Designing a nanobody against a Deinococcus RNA-binding protein

The surface that the binder covers is a patch of beta strands and neighbouring loops on an RNA-binding protein from Deinococcus. It presents a mixture of charged, polar and hydrophobic side chains. The sequence used here may be just one domain of the protein.

Target sequence: MTGRARRAADTVRPAPQEERGDVQDTIDLQDFLKLRGVVETGGEAKFRVQGGEVRLNGEVETRRRKKLRRGDVVEYAGHVLKVDF

The binder is a nanobody, a single antibody domain, of 126 residues. Its three variable loops are CDR1, CDR2 and CDR3.

Starting design: QVQLVESGGGLVQAGGSLRLSCAASGRTSSIKLMGWYRQAPGKQRELVAAINSGGSTTYGDFVKGRFTISRGNAKNTVYLQMNSLSVEDTAVYYCAADPGNRPPELWIHPVVYDYWGQGTQVTVSS

In silico complex, binder last:
């Protein structure tokens, strides 16, 4: 009886309730900059990214909604930040 | 998971040579970048040398041609040949590795590396 309950926990992995950390495999560049506290607002993030001040994996990235994945490296304002979710 | 174990450290006279080895175990087929860092007392950890799966290398400025990084045929091991050692080379040397395929300009940043060894002491006596 309890063994099937443990296997029900395995089937929960396809369920979408892990909407944030567990199921999230990307984050927008602008949201990442806000999350890491190197910009204060989305408008600031947009301005800095579109202004060419942000590098993604060694190259200037100007798309504020560029999808970042685990292991991506962002450079901004002297910071080197790795996406580690 | 990947585990890194350094060896080959020890005491050596100035002007001498040492060869460091780093053995990787675990899911090693995913490793794309390996390197050596060092940290002397009171100083920040700094890149000594790095090598990617394609054989490209980068060295810290202080190396000045004295050290050579290489990778074993099985690609689970990296070596650091250290020649013309001086007292300023005294430090703990760490092996580091990462699964990402990254441009060389990023290899200098410790945050880039997912895996680290425990370190091996190199002491250069005058």
């Amino acid at each position: 009886m309890t063994g099937r309950a443990r296997r029900a926990a395995d089937t929960v992995r396809p369920a979408p309730q892990e909407e944030r950390g567990d199921v999230q495999d990307t984050i927008d560049l602008q949201d990442f900059l806000k999350l890491r506290g190197v910009v204060e607002t989305g408008g600031e993030a947009k301005f800095r990214v579109q202004g060419g001040e942000v590098r993604l994996n060694g190259e200037v990235e100007t798309r504020r909604r560029k999808k970042l994945r685990r292991g991506d490296v962002v450079e901004y304002a002297g910071h080197v930040l790795k996406v580690d979710f | 998971q990947v585990q890194l174990v350094e060896s080959g450290g020890g005491l050596v006279q100035a002007g001498g040579s040492l060869r460091l080895s780093c053995a990787a175990s675990g899911r090693t087929s995913s490793i794309k970048l390996m390197g050596w860092y060092r940290q002397a007392p009171g100083k920040q950890r700094e890149l000594v040398a790095a090598i990617n799966s394609g054989g490209s290398t980068t060295y810290g400025d202080f190396v000045k041609g004295r050290f050579t990084i290489s990778r074993g045929n099985a690609k689970n091991t990296v070596y650091l040949q250290m020649n013309s050692l001086s007292v300023e080379d005294t430090a703990v040397y760490y092996c580091a590795a990462d699964p990402g395929n990254r441009p060389p300009e990023l290899w200098i940043h410790p945050v880039v590396y997912d895996y680290w060894g425990q370190g091996t002491q190199v002491t250069v006596s005058s």

Residues are numbered sequentially along each chain, not by an antibody convention. All structures and outcomes here are computed predictions, plausible but untested by experiment. Each trial makes one or two swaps in the current lead, the best design so far, and is judged against it. The first lead is the starting design, which has no reliable predicted position on the target.

Trial 1. Is the variant with Glu105Gln and Leu106Phe, both in CDR3, predicted to hold the target more tightly? Result: Seemingly not; its grip loosens. The swaps remove a negative charge and replace a branched side chain with a ring. Neither design is placed reliably, so contacts cannot explain the loss.

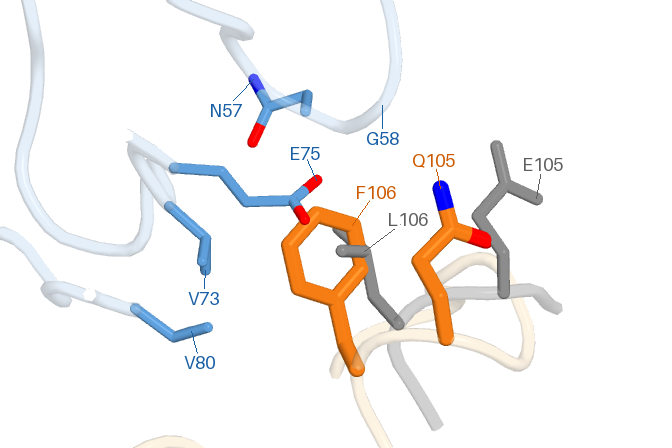
Binder swaps Glu105Gln and Leu106Phe, with old side chains in gray, new ones in orange, and target Asn57, Gly58, Val73, Glu75 and Val80 in blue. Throughout, dashed lines are the polar contacts of just the one model drawn; the text counts only contacts that most of the models share.

Trial 2. With Asp98Asn in CDR3, does the modelled binder hold on as well as before? Result: No, it is predicted to hold on less well. Asparagine has aspartate's shape without its charge, so the charge may be useful, although neither design offers trustworthy contacts to confirm this.

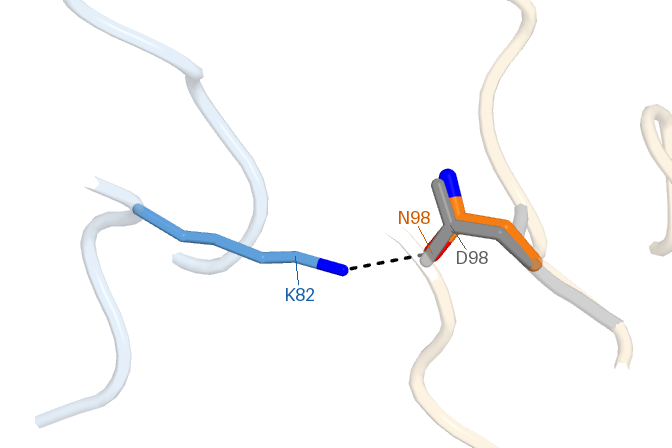
Asp98Asn with target Lys82, the old binder overlaid on the new pose.

Trial 3. Would Arg102Ser in CDR3 strengthen the predicted grip? Result: Yes, computed binding strengthens, and this variant becomes the current lead. The previously unsettled binder now has a defined position, with Ser102 just grazing target Val73. So faint a contact suggests that the benefit lies in removing arginine, whose long, positively charged side chain may suit this spot poorly.

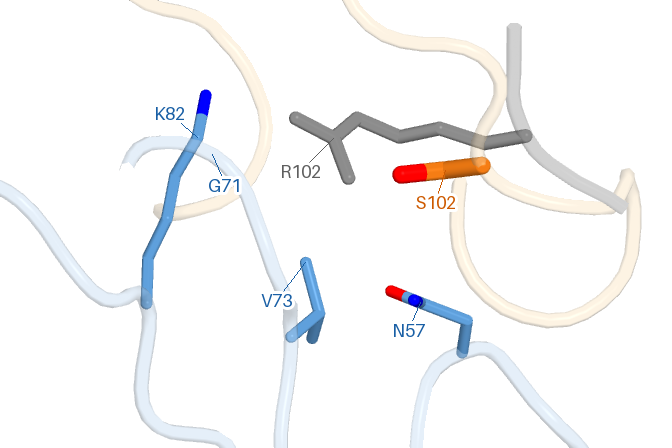
Arg102Ser with target Asn57, Gly71, Val73 and Lys82.

Trial 4. How does His109Tyr in CDR3 affect the computed favourability of binding? Result: It is essentially unaffected, and the current lead stays. Histidine rests against target Val80, and tyrosine does the same. Either flat ring seems able to cover this small hydrophobic side chain.

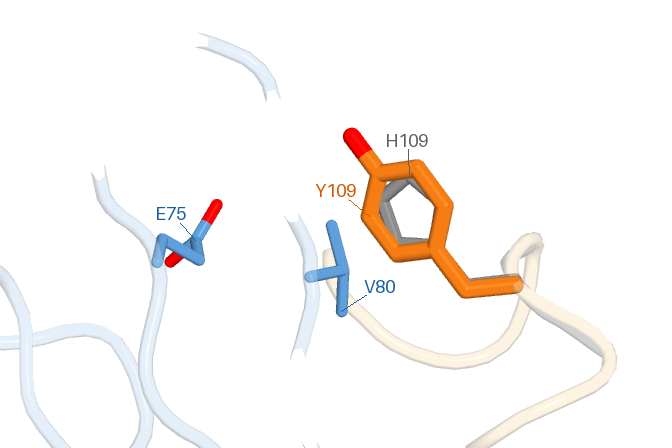
His109Tyr with target Glu75 and Val80.

Trial 5. Will Asn52Asp in CDR2, together with His109Tyr, let the modelled binder engage the target more strongly? Result: No, about as strongly, so neither swap is kept. Binder position 52 makes no lasting target contact as either residue, and the ring at 109 still lies against target Val80. The added charge appears to fall outside the interface.

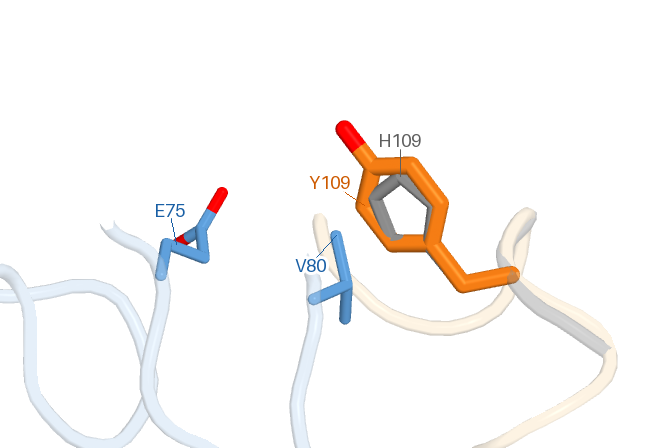
His109Tyr with target Glu75 and Val80, the old binder overlaid on the new pose.

Trial 6. Does Pro103Lys in CDR3 give a tighter predicted hold? Result: Seemingly not; the grip loosens sharply. Proline sits against Asn57 in a target loop, whereas the lysine variant cannot be placed with confidence. Proline's ring restricts the backbone, so a flexible lysine may cost both the contact and the shape of CDR3.

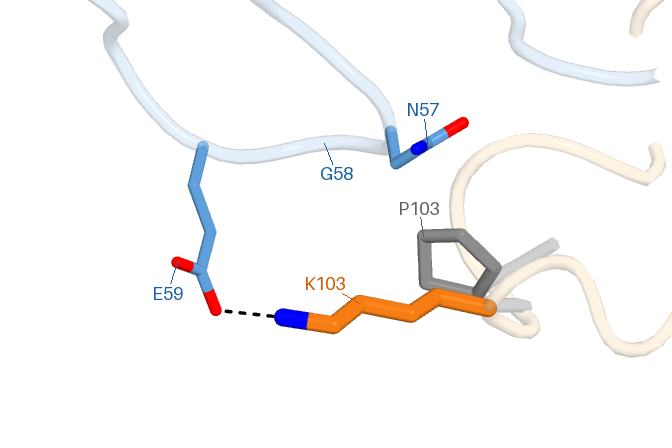
Pro103Lys with target Asn57, Gly58 and Glu59.

Trial 7. With Val111Gly and Val112Gly in CDR3, is the binder expected to hold on as well as before? Result: No, far less well. In the current lead, Val111 meets target Val80 and the backbone of Val112 hydrogen-bonds to target Lys82; the variant has no settled position. Glycines remove hydrophobic surface and probably loosen that backbone, but the effects of the two swaps cannot be separated.

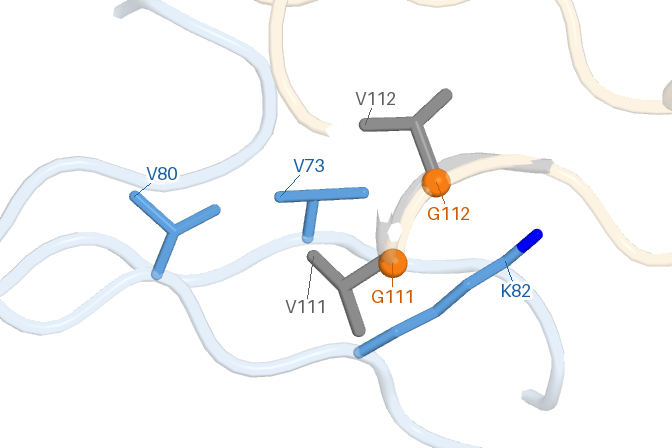
Val111Gly and Val112Gly with target Val73, Val80 and Lys82, the variant overlaid on the earlier pose.

Trial 8. Would His109Trp strengthen the modelled grip? Result: No, it is predicted to weaken it. Tryptophan lies against target Val80 just as histidine does, so the contacts alone do not explain the loss. Its double ring may be bulkier than this site comfortably accepts.

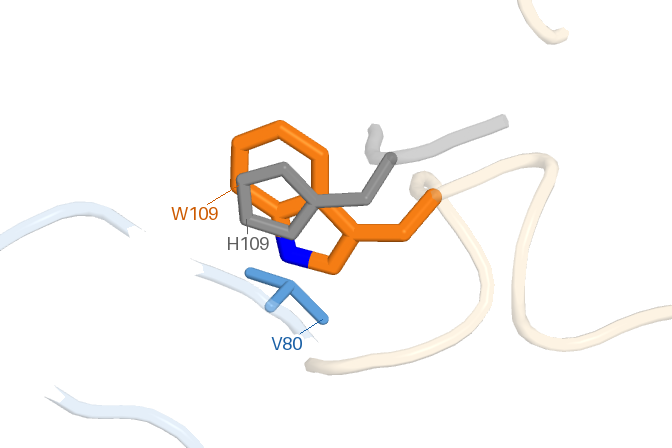
His109Trp with target Val80.

Trial 9. How is the predicted favourability of binding affected by His109Thr? Result: It goes down steeply. Histidine's contact with target Val80 gives way to an uncertain placement of the whole binder. Short, branched threonine probably cannot cover the valine as a ring does. Taken with tyrosine and tryptophan, this points to a preference for a medium-sized ring.

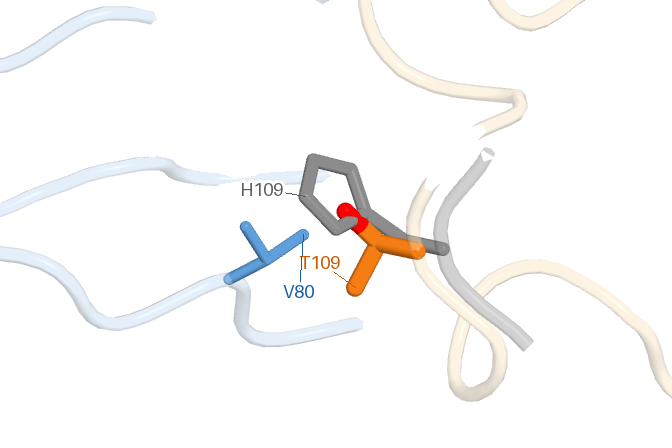
His109Thr with target Val80.

Trial 10. Will Leu106Arg in CDR3 let the modelled binder engage more strongly? Result: No, predicted binding is much weaker. Leucine nestles among target Asn57, Val73 and Glu75, while the arginine variant finds no dependable fit. Although arginine could in principle pair with the glutamate, this site seems to prefer a compact hydrophobic side chain.

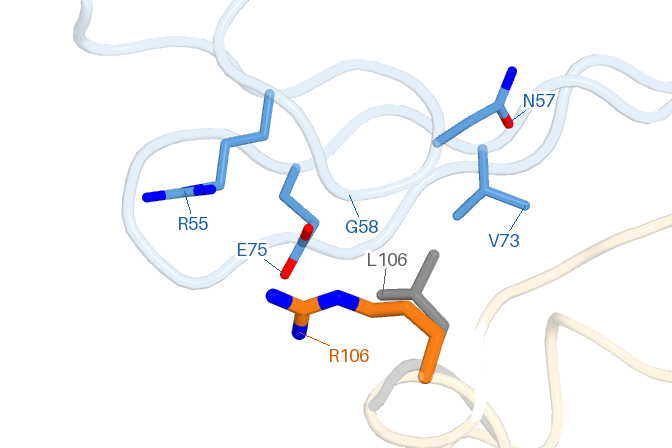
Leu106Arg with target Arg55, Asn57, Val73 and Glu75, the variant overlaid on the earlier pose.

Trial 11. Is the variant with Pro103Gln and His109Tyr predicted to hold on more tightly? Result: Seemingly not; its grip loosens greatly. The original residues touch target Asn57 and Val80 respectively, but the variant's position is unresolved. Because His109Tyr alone changes little, losing the proline is the likelier cause, in keeping with trial 6.

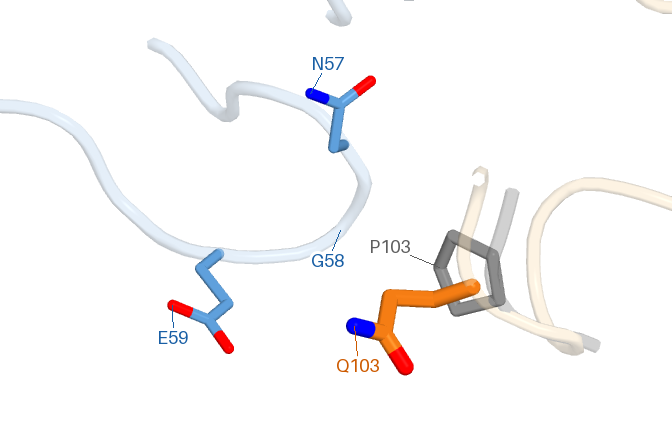
Pro103Gln with target Asn57, Gly58 and Glu59.

Trial 12. With Tyr113Arg in CDR3, does the modelled binder still hold on as well? Result: No, it is predicted to hold on far less well. Tyrosine only brushes target Lys82, which hardly explains why the variant loses its defined position. Perhaps the ring supports the shape of CDR3, or the new positive charge is repelled by that lysine.

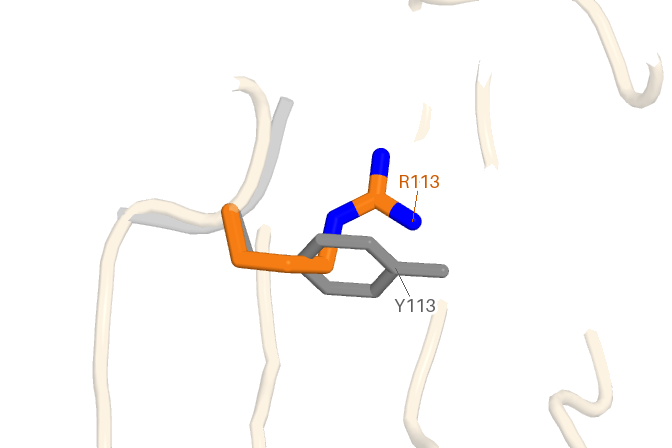
Tyr113Arg, the variant overlaid on the earlier pose, with no target residue near enough to draw.

Trial 13. Would Leu106Phe with Tyr113Trp strengthen the predicted grip? Result: No, the pair weakens it severely. The current lead has leucine against target Asn57, Val73 and Glu75, and tyrosine skimming target Lys82; the variant docks nowhere reliably. Both swaps add bulk, so crowding is plausible, but either could be responsible.

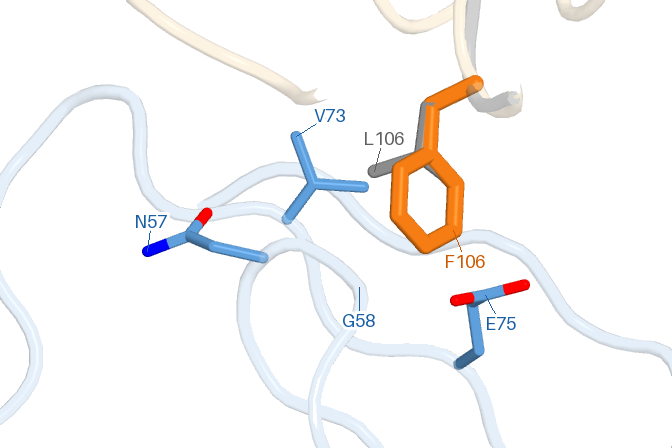
Leu106Phe with target Asn57, Gly58, Val73 and Glu75, the variant overlaid on the earlier pose.

Trial 14. How does Ser102Tyr affect the computed favourability of binding? Result: It goes up greatly, and this variant becomes the current lead. Where serine scarcely reaches target Val73, tyrosine presses against it and hydrogen-bonds to the backbone of target Gly71. Binder Val112 also gains contact with Val73. Tyrosine seems to supply the reach that serine lacks, without arginine's charge.

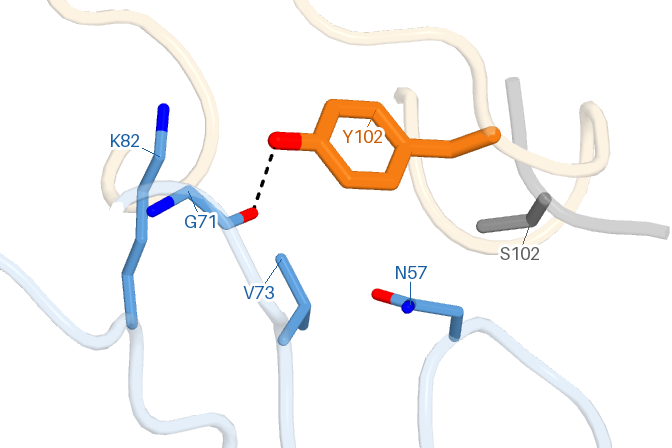
Ser102Tyr with target Asn57, Gly71, Val73 and Lys82.

Trial 15. Will Ser29Phe in CDR1 and Glu105Tyr in CDR3 let the modelled binder engage more strongly? Result: Yes, predicted binding is stronger, and both swaps enter the current lead. Binder position 29 has no consistent target contact before or after. At 105, glutamate only grazes target Gly58, whereas tyrosine lies against Gly58 and Glu75 and hydrogen-bonds to the latter. Elsewhere, binder Pro103 gains contact with target Gly58, while binder Leu106 and Val112 lose their packing against target Asn57 and Val73 respectively. Trading a negative charge for a hydrogen-bond donor beside Glu75 plausibly helps, although neither swap is tested alone.

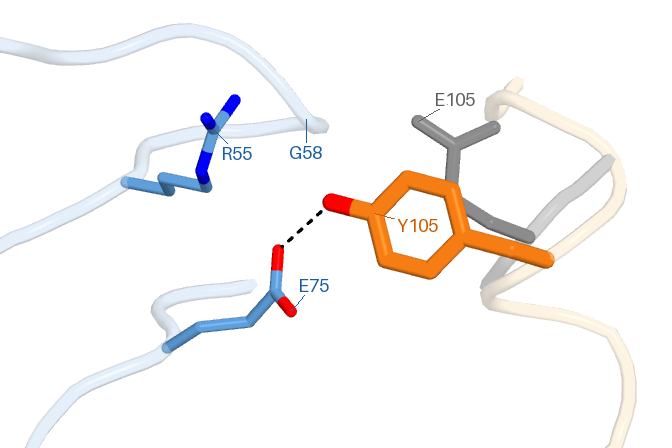
Glu105Tyr with target Arg55, Gly58 and Glu75.

Trial 16. Do Pro103Asn and His109Val together give a tighter predicted hold? Result: Seemingly not; the grip loosens drastically. Proline rests on target Asn57 and Gly58, and histidine on target Val80, but the variant has no reliable placement. Earlier trials suggest that losing either ring could hurt, so the blame cannot be divided.

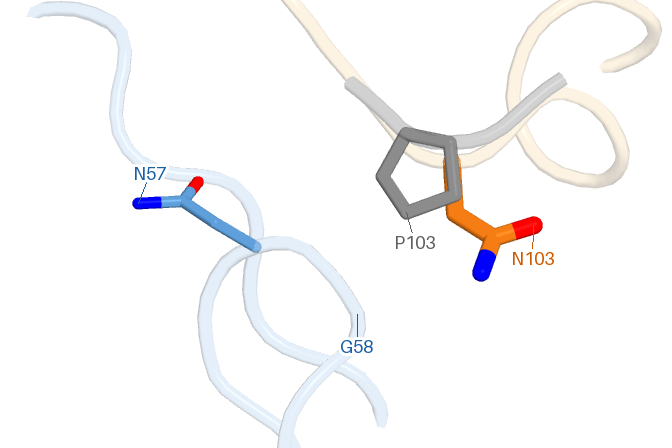
Pro103Asn with target Asn57 and Gly58, the variant overlaid on the earlier pose.

Trial 17. Is the Tyr105Phe variant expected to hold on as well as before? Result: No, far less well. Phenylalanine keeps the contact with target Gly58 but loses both the packing and the hydrogen bond with target Glu75. Binder Pro103 also parts from Gly58, while binder Leu106 regains target Asn57. Only a hydroxyl group is removed, which suggests that its bond to Glu75 anchors the ring.

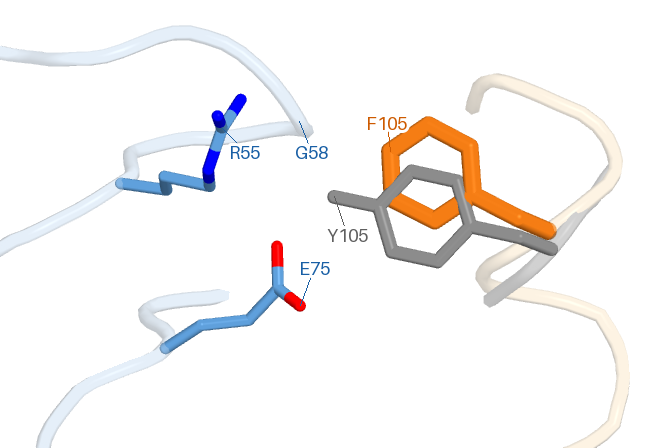
Tyr105Phe with target Arg55, Gly58 and Glu75.

The best design overall is the one from trial 15. It differs from the start by Ser29Phe, Arg102Tyr (by way of serine) and Glu105Tyr. It is predicted to bind far better than the start, and its interface is modelled with confidence.

Final design: QVQLVESGGGLVQAGGSLRLSCAASGRTFSIKLMGWYRQAPGKQRELVAAINSGGSTTYGDFVKGRFTISRGNAKNTVYLQMNSLSVEDTAVYYCAADPGNYPPYLWIHPVVYDYWGQGTQVTVSS

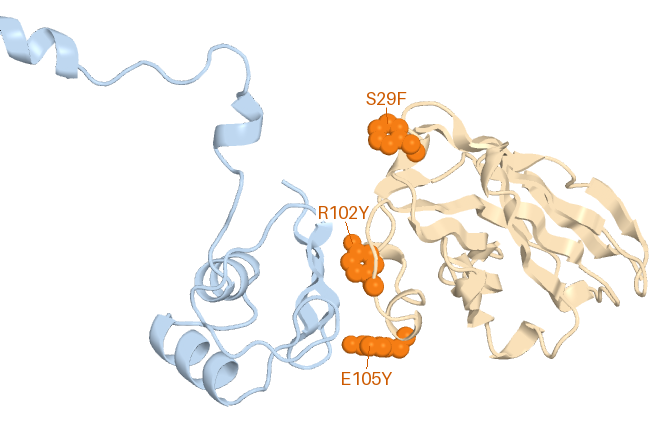
The whole final complex, with the target in pale blue, the binder in pale orange and the side chains that differ from the start as orange spheres.

Against this target, the predictions favor an interface carried by CDR3. Binder positions 102 and 105 do best with tyrosine, which combines packing with a hydrogen bond: the first at target Val73 and Gly71, the second at target Gly58 and Glu75. Proline is favored at 103, against target Asn57 and Gly58, and leucine at 106, against target Val73 and Glu75. Target Val80 is covered by binder Val111 and a medium-sized ring at 109, histidine or tyrosine. Target Lys82 hydrogen-bonds to the backbone of binder Val112 and forms salt bridges with binder Asp98 and Asp114. The first bridge may explain trial 2, while the second is untested.

The predictions argue against arginine at binder positions 102, 106 or 113, replacing Pro103, neutralizing Asp98, putting glycine at both 111 and 112, using threonine or tryptophan at 109, and removing the hydroxyl from Tyr105.